Target, an AraC family ligand binding domain-containing protein from Halomonadaceae: MLNIPLSDVDHVARPLVAIGTDYSPGTLLDFHTHRRAQFLYGMTGVMEVNTDDGTWMVPPFSGVWLPEGKRHQVRMNEVSTRSLYIEPHVAPRTSPNCEVLVVTPLLHHLLLASAHIPALYKENGRDGALAQLLLYETGTGSGPATVCAPAP

Starting design, an 89-residue minibinder: NNRAVPIPVTLRPDGDSSFPVTVMYLPNGLVAMRNKSPDFSLSDMRQKRLSDNEVEVTFVAKDKKTGKEYKLRLLVRLDGDRLTVEQIR

Modelled complex:
């Protein structure tokens, strides 16, 4: 789905909601929370992600994992995004901390395709398979996953 | 290895102040940054690869108390398996 608010679709009985959004230069997403965990992928520009635990400066072709209920603010400098909003009980990551992930070529193309997944996708069809692969590829157990730990 | 390498850095926007950040060298050769300082905000991060083993990172640090802005420049160097970060100029 493209350029729609999460609030329109957050209630759907699906483990994953995928939304692509194009942000103008200097767009500020004020501090907010939502019950679904989020994988936020920026294809262009730098994302400035602010949380109670600090600020991340995230380059293009990288994503940020935002745990369920994590209070966050994002400044976009002309960023095309793909977000996955994931039900807590199926979240592929369990850390209470935000994490920066490098997006592989496979995950990049899966995220591009995710914009065409409707809110009420057929779970046993192609879009359901795509949603399951997205959950797998954003997890800690497969592909390149990056944990942003503090330096010792 | 496909994990970010965190590198602690003390930034000195002028001769009188300093604050810590973490530079994260990503597996794709790009750099992310984490700032936990309550006194400075970061913006406008840009990066330029200078060679196979050198990346220049530029960004703005704003002193939240005074509103003064500083343009900072880091050199991230890979020497074998070792990553180093140096603030230049």
């Amino acid at each position: 789905m493209l350029n729609i608010p999460l609030s329109d679709v957050d209630h759907v009985a699906r483990p994953l909601v995928a939304i692509g959004t194009d942000y103008s230069p200097g767009t500020l997403l004020d501090f907010h929370t939502h019950r679904r965990a989020q994988f936020l992928y920026g294809m262009t520009g730098v994302m400035e992600v602010n949380t109670d635990d600090g600020t991340w400066m995230v380059p293009p072709f990288s994503g940020v994992w935002l745990p369920e209920g994590k209070r966050h603010q994002v400044r976009m400098n002309e960023v095309s995004t793909r977000s996955l909003y994931i039900e807590p009980h199926v979240a592929p990551r369990t850390s209470p901390n935000c994490e920066v992930l490098v997006v592989t070529p496979l995950l990049h193309h899966l995220l591009l395709a995710s914009a065409h997944i409707p809110a009420l996708y057929k779970e046993n069809g192609r879009d359901g398979a795509l949603a399951q692969l997205l959950l797998y590829e954003t997890g800690t157990g497969s592909g390149p996953a990056t944990v942003c730990a503090p330096a010792p | 290895n496909n994990r970010a390498v965190p590198i602690p850095v003390t930034l000195r926007p002028d001769g009188d102040s300093s604050f810590p950040v973490t530079v994260m060298y990503l597996p794709n050769g790009l750099v992310a940054m984490r700032n936990k300082s309550p006194d400075f905000s970061l913006s406008d991060m840009r990066q330029k690869r200078l060679s196979d083993n050198e990346v220049e990172v530029t960004f703005v640090a704003k002193d939240k108390k005074t509103g003064k802005e500083y343009k900072l420049r880091l050199l991230v160097r890979l020497d074998g398996d070792r990553l180093t970060v140096e603030q230049i100029r």

The site centres on a target strand that includes T55, W56 and M57. Strand 3 of the binder pairs with it through backbone hydrogen bonds, while binder side chains reach the target loop residues V46, D53, P59 and V102. All structures here are computed, and each effect reflects how a predicted interface is rated rather than any measurement. Each step mutates the incumbent, the best design so far.

## Step 1: M33L

Binder M33, on strand 3, packs against target M57 and shares a backbone hydrogen bond with it. The M33L variant is predicted to bind about as tightly as the starting design, which remains the incumbent. Leucine keeps both interactions, so it appears to be an adequate hydrophobic substitute.

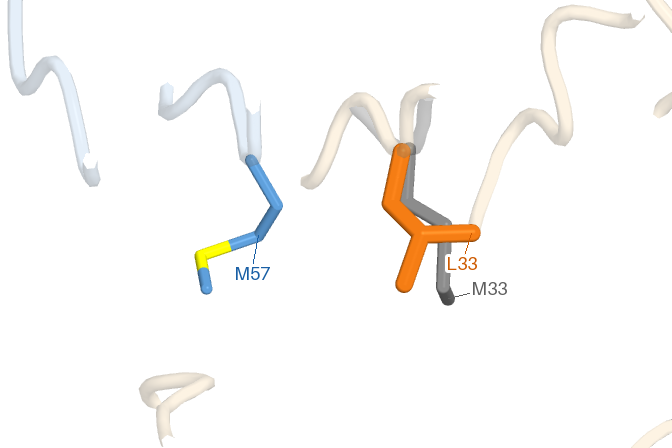
M33L is shown with target M57, with the old side chain in gray, the new one in orange and the target in blue. Each close-up shows one of several predicted models, with close polar atoms joined by dashes; the description keeps to bonds found in a majority of the models.

## Step 2: R34H

Binder R34, next along strand 3, hydrogen-bonds to the backbone of target D53 and lies against W56. With R34H, the binder is expected to bind more avidly, and the mutation is carried forward. Histidine keeps both contacts. Elsewhere, binder M24 gains contact with target V100, and binder N28 loses V102. A compact ring may hold this arrangement more easily than a long, flexible arginine.

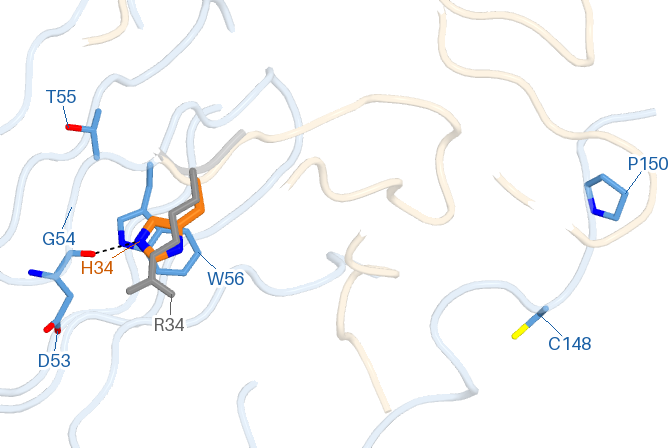
R34H is shown with target D53, G54, T55, W56, C148 and P150.

## Step 3: V5S

Binder V5, on strand 1, has no stable contact with the target. Predicted binding stays put with V5S, and the incumbent is retained. The pose shifts, but serine finds no lasting partner either, which suggests that this side chain contributes little to the interface.

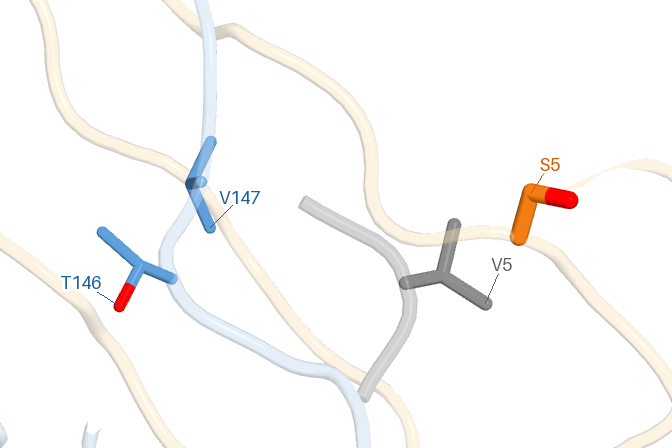
V5S is shown with target T146 and V147.

## Step 4: N35D

Binder N35, on strand 3, forms a backbone hydrogen bond with target T55. With N35D, the modelled binder holds the target much as before, so asparagine stays. The bond persists, probably because it needs only main-chain atoms. Binder H34 picks up target P150 while binder M24 loses V100, with no clear net effect.

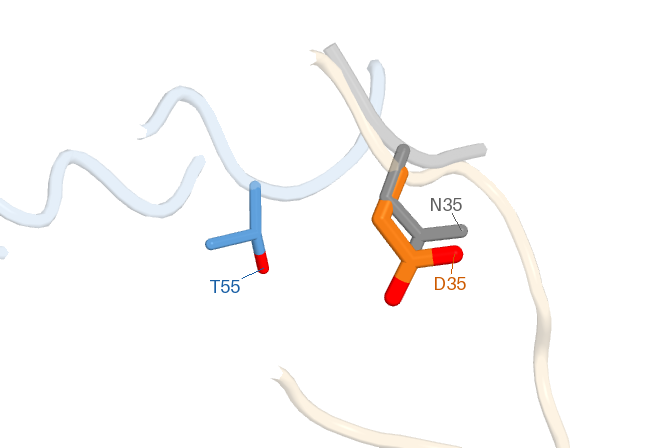
N35D is shown with target T55.

## Step 5: H34Q

Binder H34 rests against target W56 and hydrogen-bonds to the D53 backbone. The H34Q variant is predicted to bind less tightly than the incumbent and is set aside. Glutamine still meets W56 but loses the bond to D53. Although its amide can donate hydrogen bonds, the more flexible side chain may position that donor less well.

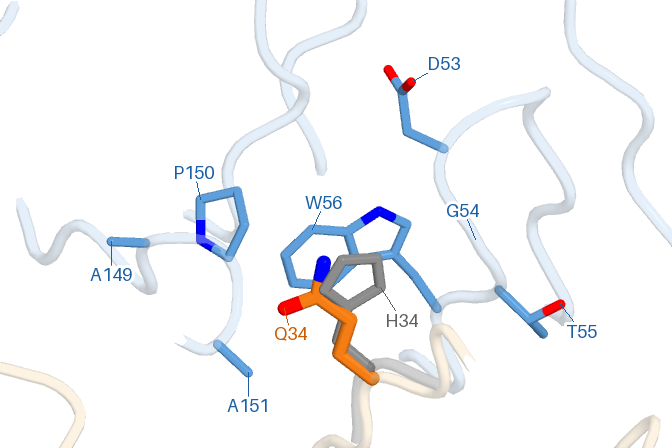
H34Q is shown with target D53 to W56 and A149 to A151.

## Step 6: L42I

Binder L42, on strand 4, sits against target M57. Computed binding goes up with L42I, and this variant becomes the incumbent. Isoleucine touches the same residue, so the contacts alone do not explain the gain. Its β-branched shape generally suits strands and may steady this one or fit M57 more closely.

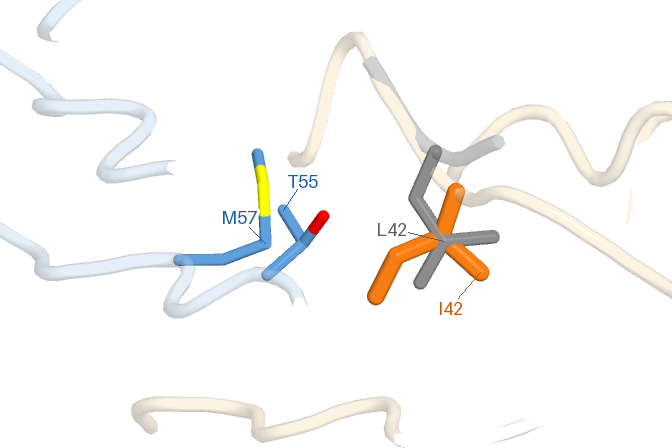
L42I is shown with target T55 and M57.

## Step 7: M33L

Binder M33 still pairs with and packs against target M57, which now also touches binder I42. With M33L in this setting, the binder is expected to bind just about as before, and methionine stays. Leucine again preserves the backbone bond and the packing, so it seems tolerated with either residue at position 42.

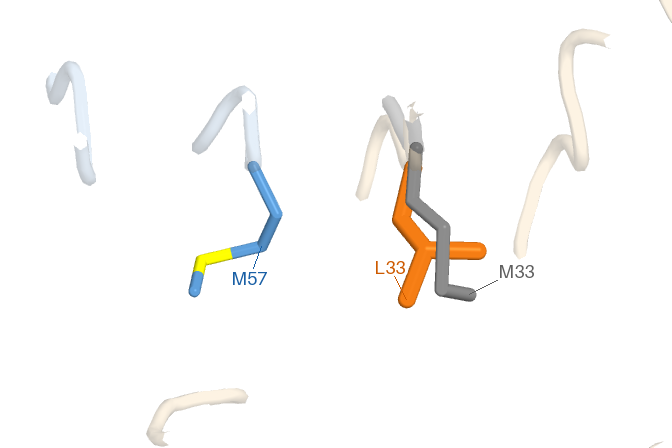
M33L is shown with target M57.

## Step 8: Q47L

Binder Q47, on strand 5, only grazes target P59. Predicted binding rises with Q47L, which joins H34 and I42 in the incumbent. Leucine also makes only marginal contact with P59, so no new interaction accounts for the result. A nonpolar side chain may simply be a better neighbour for the proline ring than an amide is.

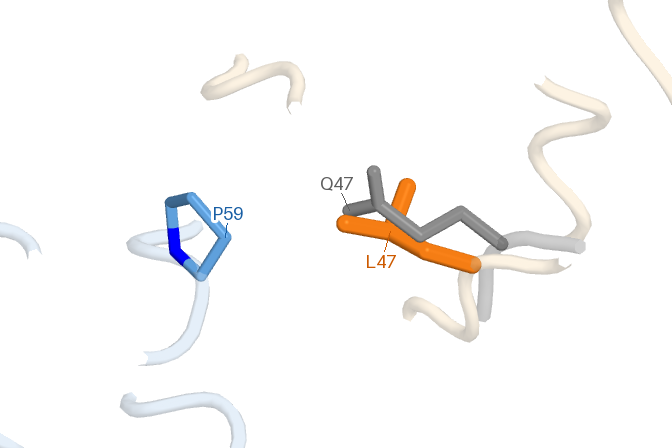
Q47L is shown with target P59.

## Step 9: M33I

Binder M33 engages target M57 through both backbone and side chain. The M33I variant is computed to bind less tightly than the incumbent and is not kept. Both interactions survive, and binder L47 even settles against target P59, so the contacts leave the loss unexplained. Since leucine is tolerated, branching next to the backbone may be what fits poorly here.

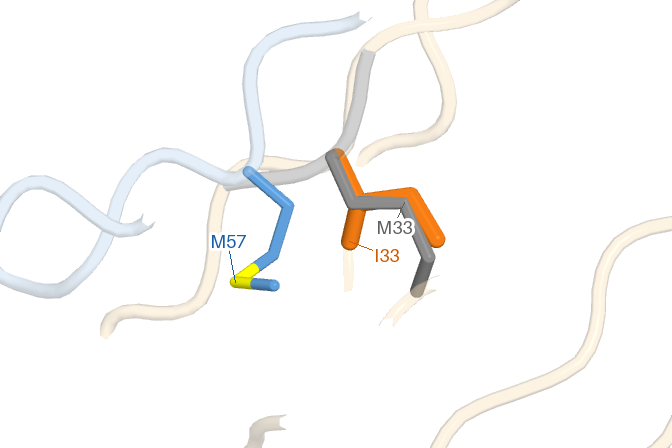
M33I is shown with target M57.

## Step 10: M33P

This mutation places proline where binder M33 joins its backbone to that of target M57. With M33P, the binder is predicted to bind far less avidly, and the incumbent stands. The variant cannot be placed reliably on the target, so its contacts are unknown. Proline lacks a backbone amide hydrogen and distorts strands, which probably disrupts the pairing that methionine, leucine and isoleucine all support.

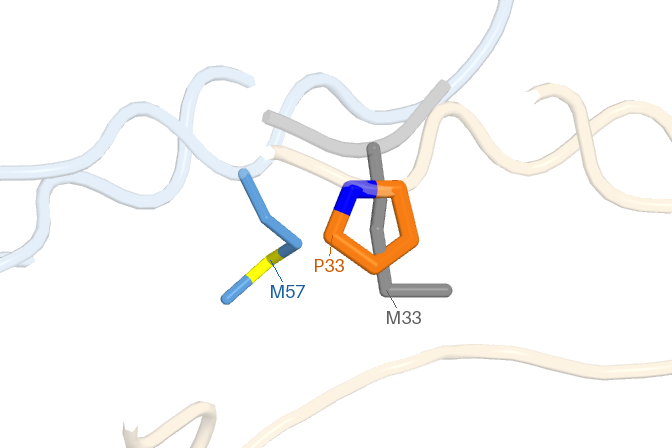
M33P is shown with target M57, with the variant laid onto the earlier design's pose.

## Step 11: M24Y

Binder M24, on strand 2, touches target W56 and V100. Modelled binding is essentially unchanged with M24Y, and methionine is retained. Tyrosine keeps W56 but not V100, and binder M45 loses contact with target P59. Either these two contacts matter little, or the aromatic ring against W56 makes up for them.

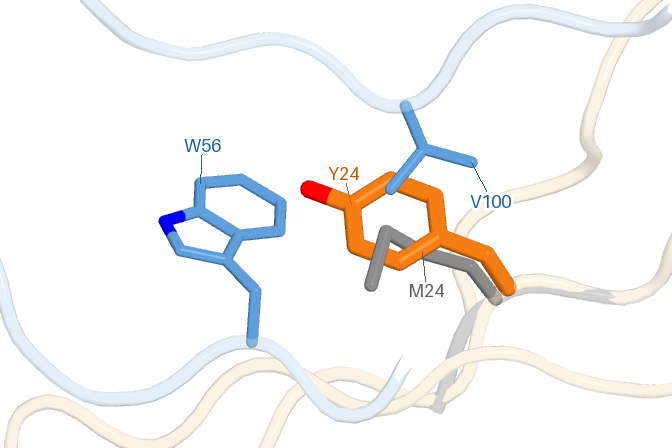
M24Y is shown with target W56 and V100.

## Step 12: H34R

This mutation restores the original arginine in place of binder H34, which contacts target W56 and the D53 backbone. The H34R variant is predicted to bind less tightly than the incumbent, so histidine stays. Arginine keeps W56 but here lacks the D53 bond. Binder M24 also loses target V100, and binder M45 loses P59. Arginine does form the D53 bond in the starting design, so histidine's advantage may lie in holding it more consistently while suiting the surrounding packing.

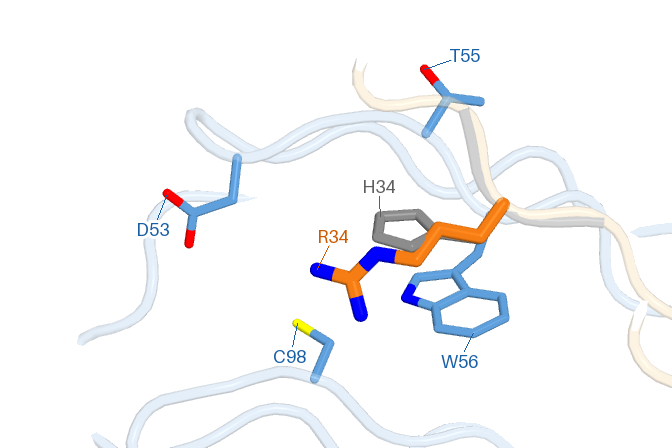
H34R is shown with target D53, T55, W56 and C98, with the old binder laid onto the new pose.

## Step 13: P27M

Binder P27, in the loop between strands 2 and 3, lies against target V102. With P27M, the binder is expected to bind far less avidly, and proline is kept. No dependable bound arrangement emerges for the variant. Methionine is also hydrophobic, so the loss suggests that proline's rigid ring matters, perhaps by shaping the loop that meets V102.

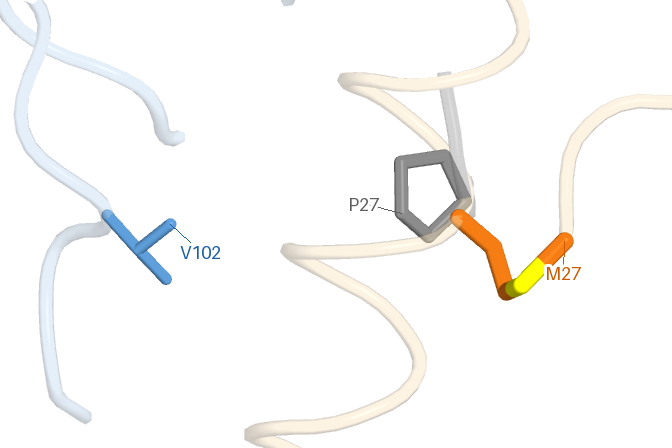
P27M is shown with target V102.

## Step 14: N28D

Binder N28, in the same loop, brushes target P60, F61 and S62. Computed binding holds level with N28D, leaving the incumbent in place. Aspartate has no persistent target contact, and the pose shifts. Binder N2 gains a backbone hydrogen bond with target V102, and binder L26 reaches V100, so added contacts do not necessarily improve a prediction.

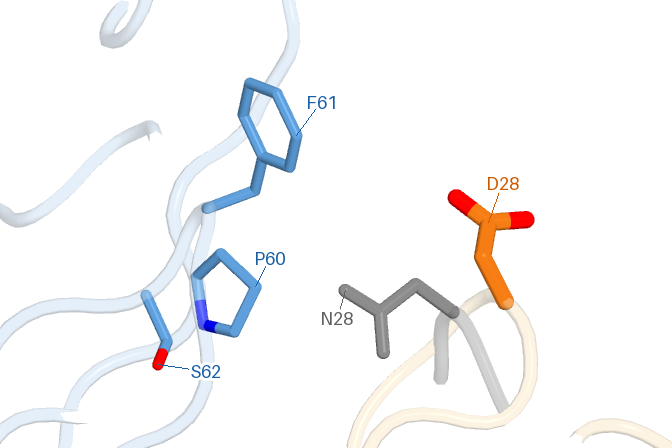
N28D is shown with target P60, F61 and S62.

## Step 15: L47V

Binder L47 lies just within reach of target P59. The L47V variant is predicted to bind less tightly than the incumbent and is dropped. Valine makes no stable contact with the target. Taken with the result for glutamine, this suggests that the position benefits from both nonpolar character and enough length to approach P59.

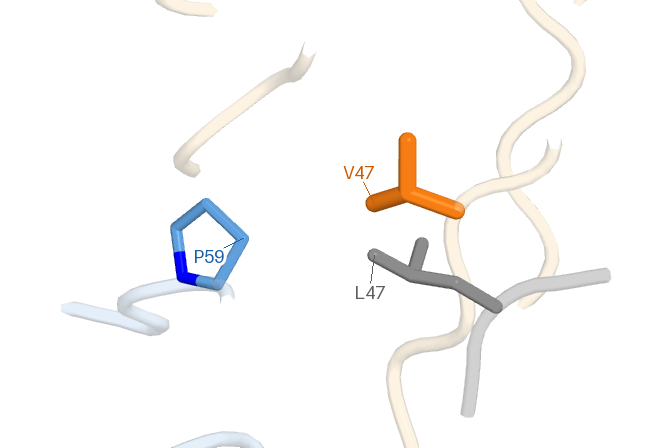
L47V is shown with target P59.

## The best design

The best design carries R34H, L42I and Q47L: NNRAVPIPVTLRPDGDSSFPVTVMYLPNGLVAMHNKSPDFSISDMRLKRLSDNEVEVTFVAKDKKTGKEYKLRLLVRLDGDRLTVEQIR

It is predicted to bind far better than the starting design, and its interface is modelled with confidence.

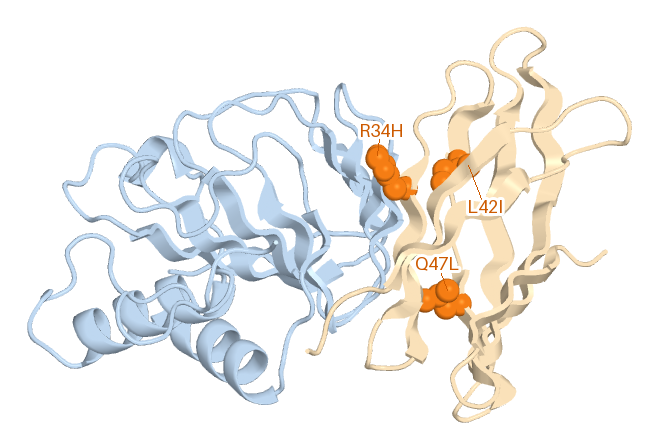
The whole final complex is shown with the target in pale blue, the binder in pale orange and the side chains that differ from the start as orange spheres.

The predictions favor a binder whose strand 3 pairs with the target backbone, position 33 with M57 and position 35 with T55. Position 33 accepts methionine or leucine, and position 35 accepts asparagine or aspartate. Between them, histidine is the best residue tried at 34, where it lies against target W56 and bonds to the D53 backbone.

Around this strand, the favored surface is largely hydrophobic. It has isoleucine at binder position 42 against target T55 and M57, leucine at 47 near P59, proline at 27 against V102, and methionine or tyrosine at 24 against W56. In the final model, binder L26 and L30 also cover target P59, binder A32 meets V100, and binder M45 touches V46, M57 and P59, although no step tests these four positions.

The predictions most strongly disfavor proline at binder position 33 and methionine in place of P27. They also count against isoleucine at 33, glutamine or arginine at 34, and glutamine or valine at 47. Shape appears to matter as well as hydrophobicity, since isoleucine is favored over leucine at 42 but fares worse at 33, though both positions face target M57.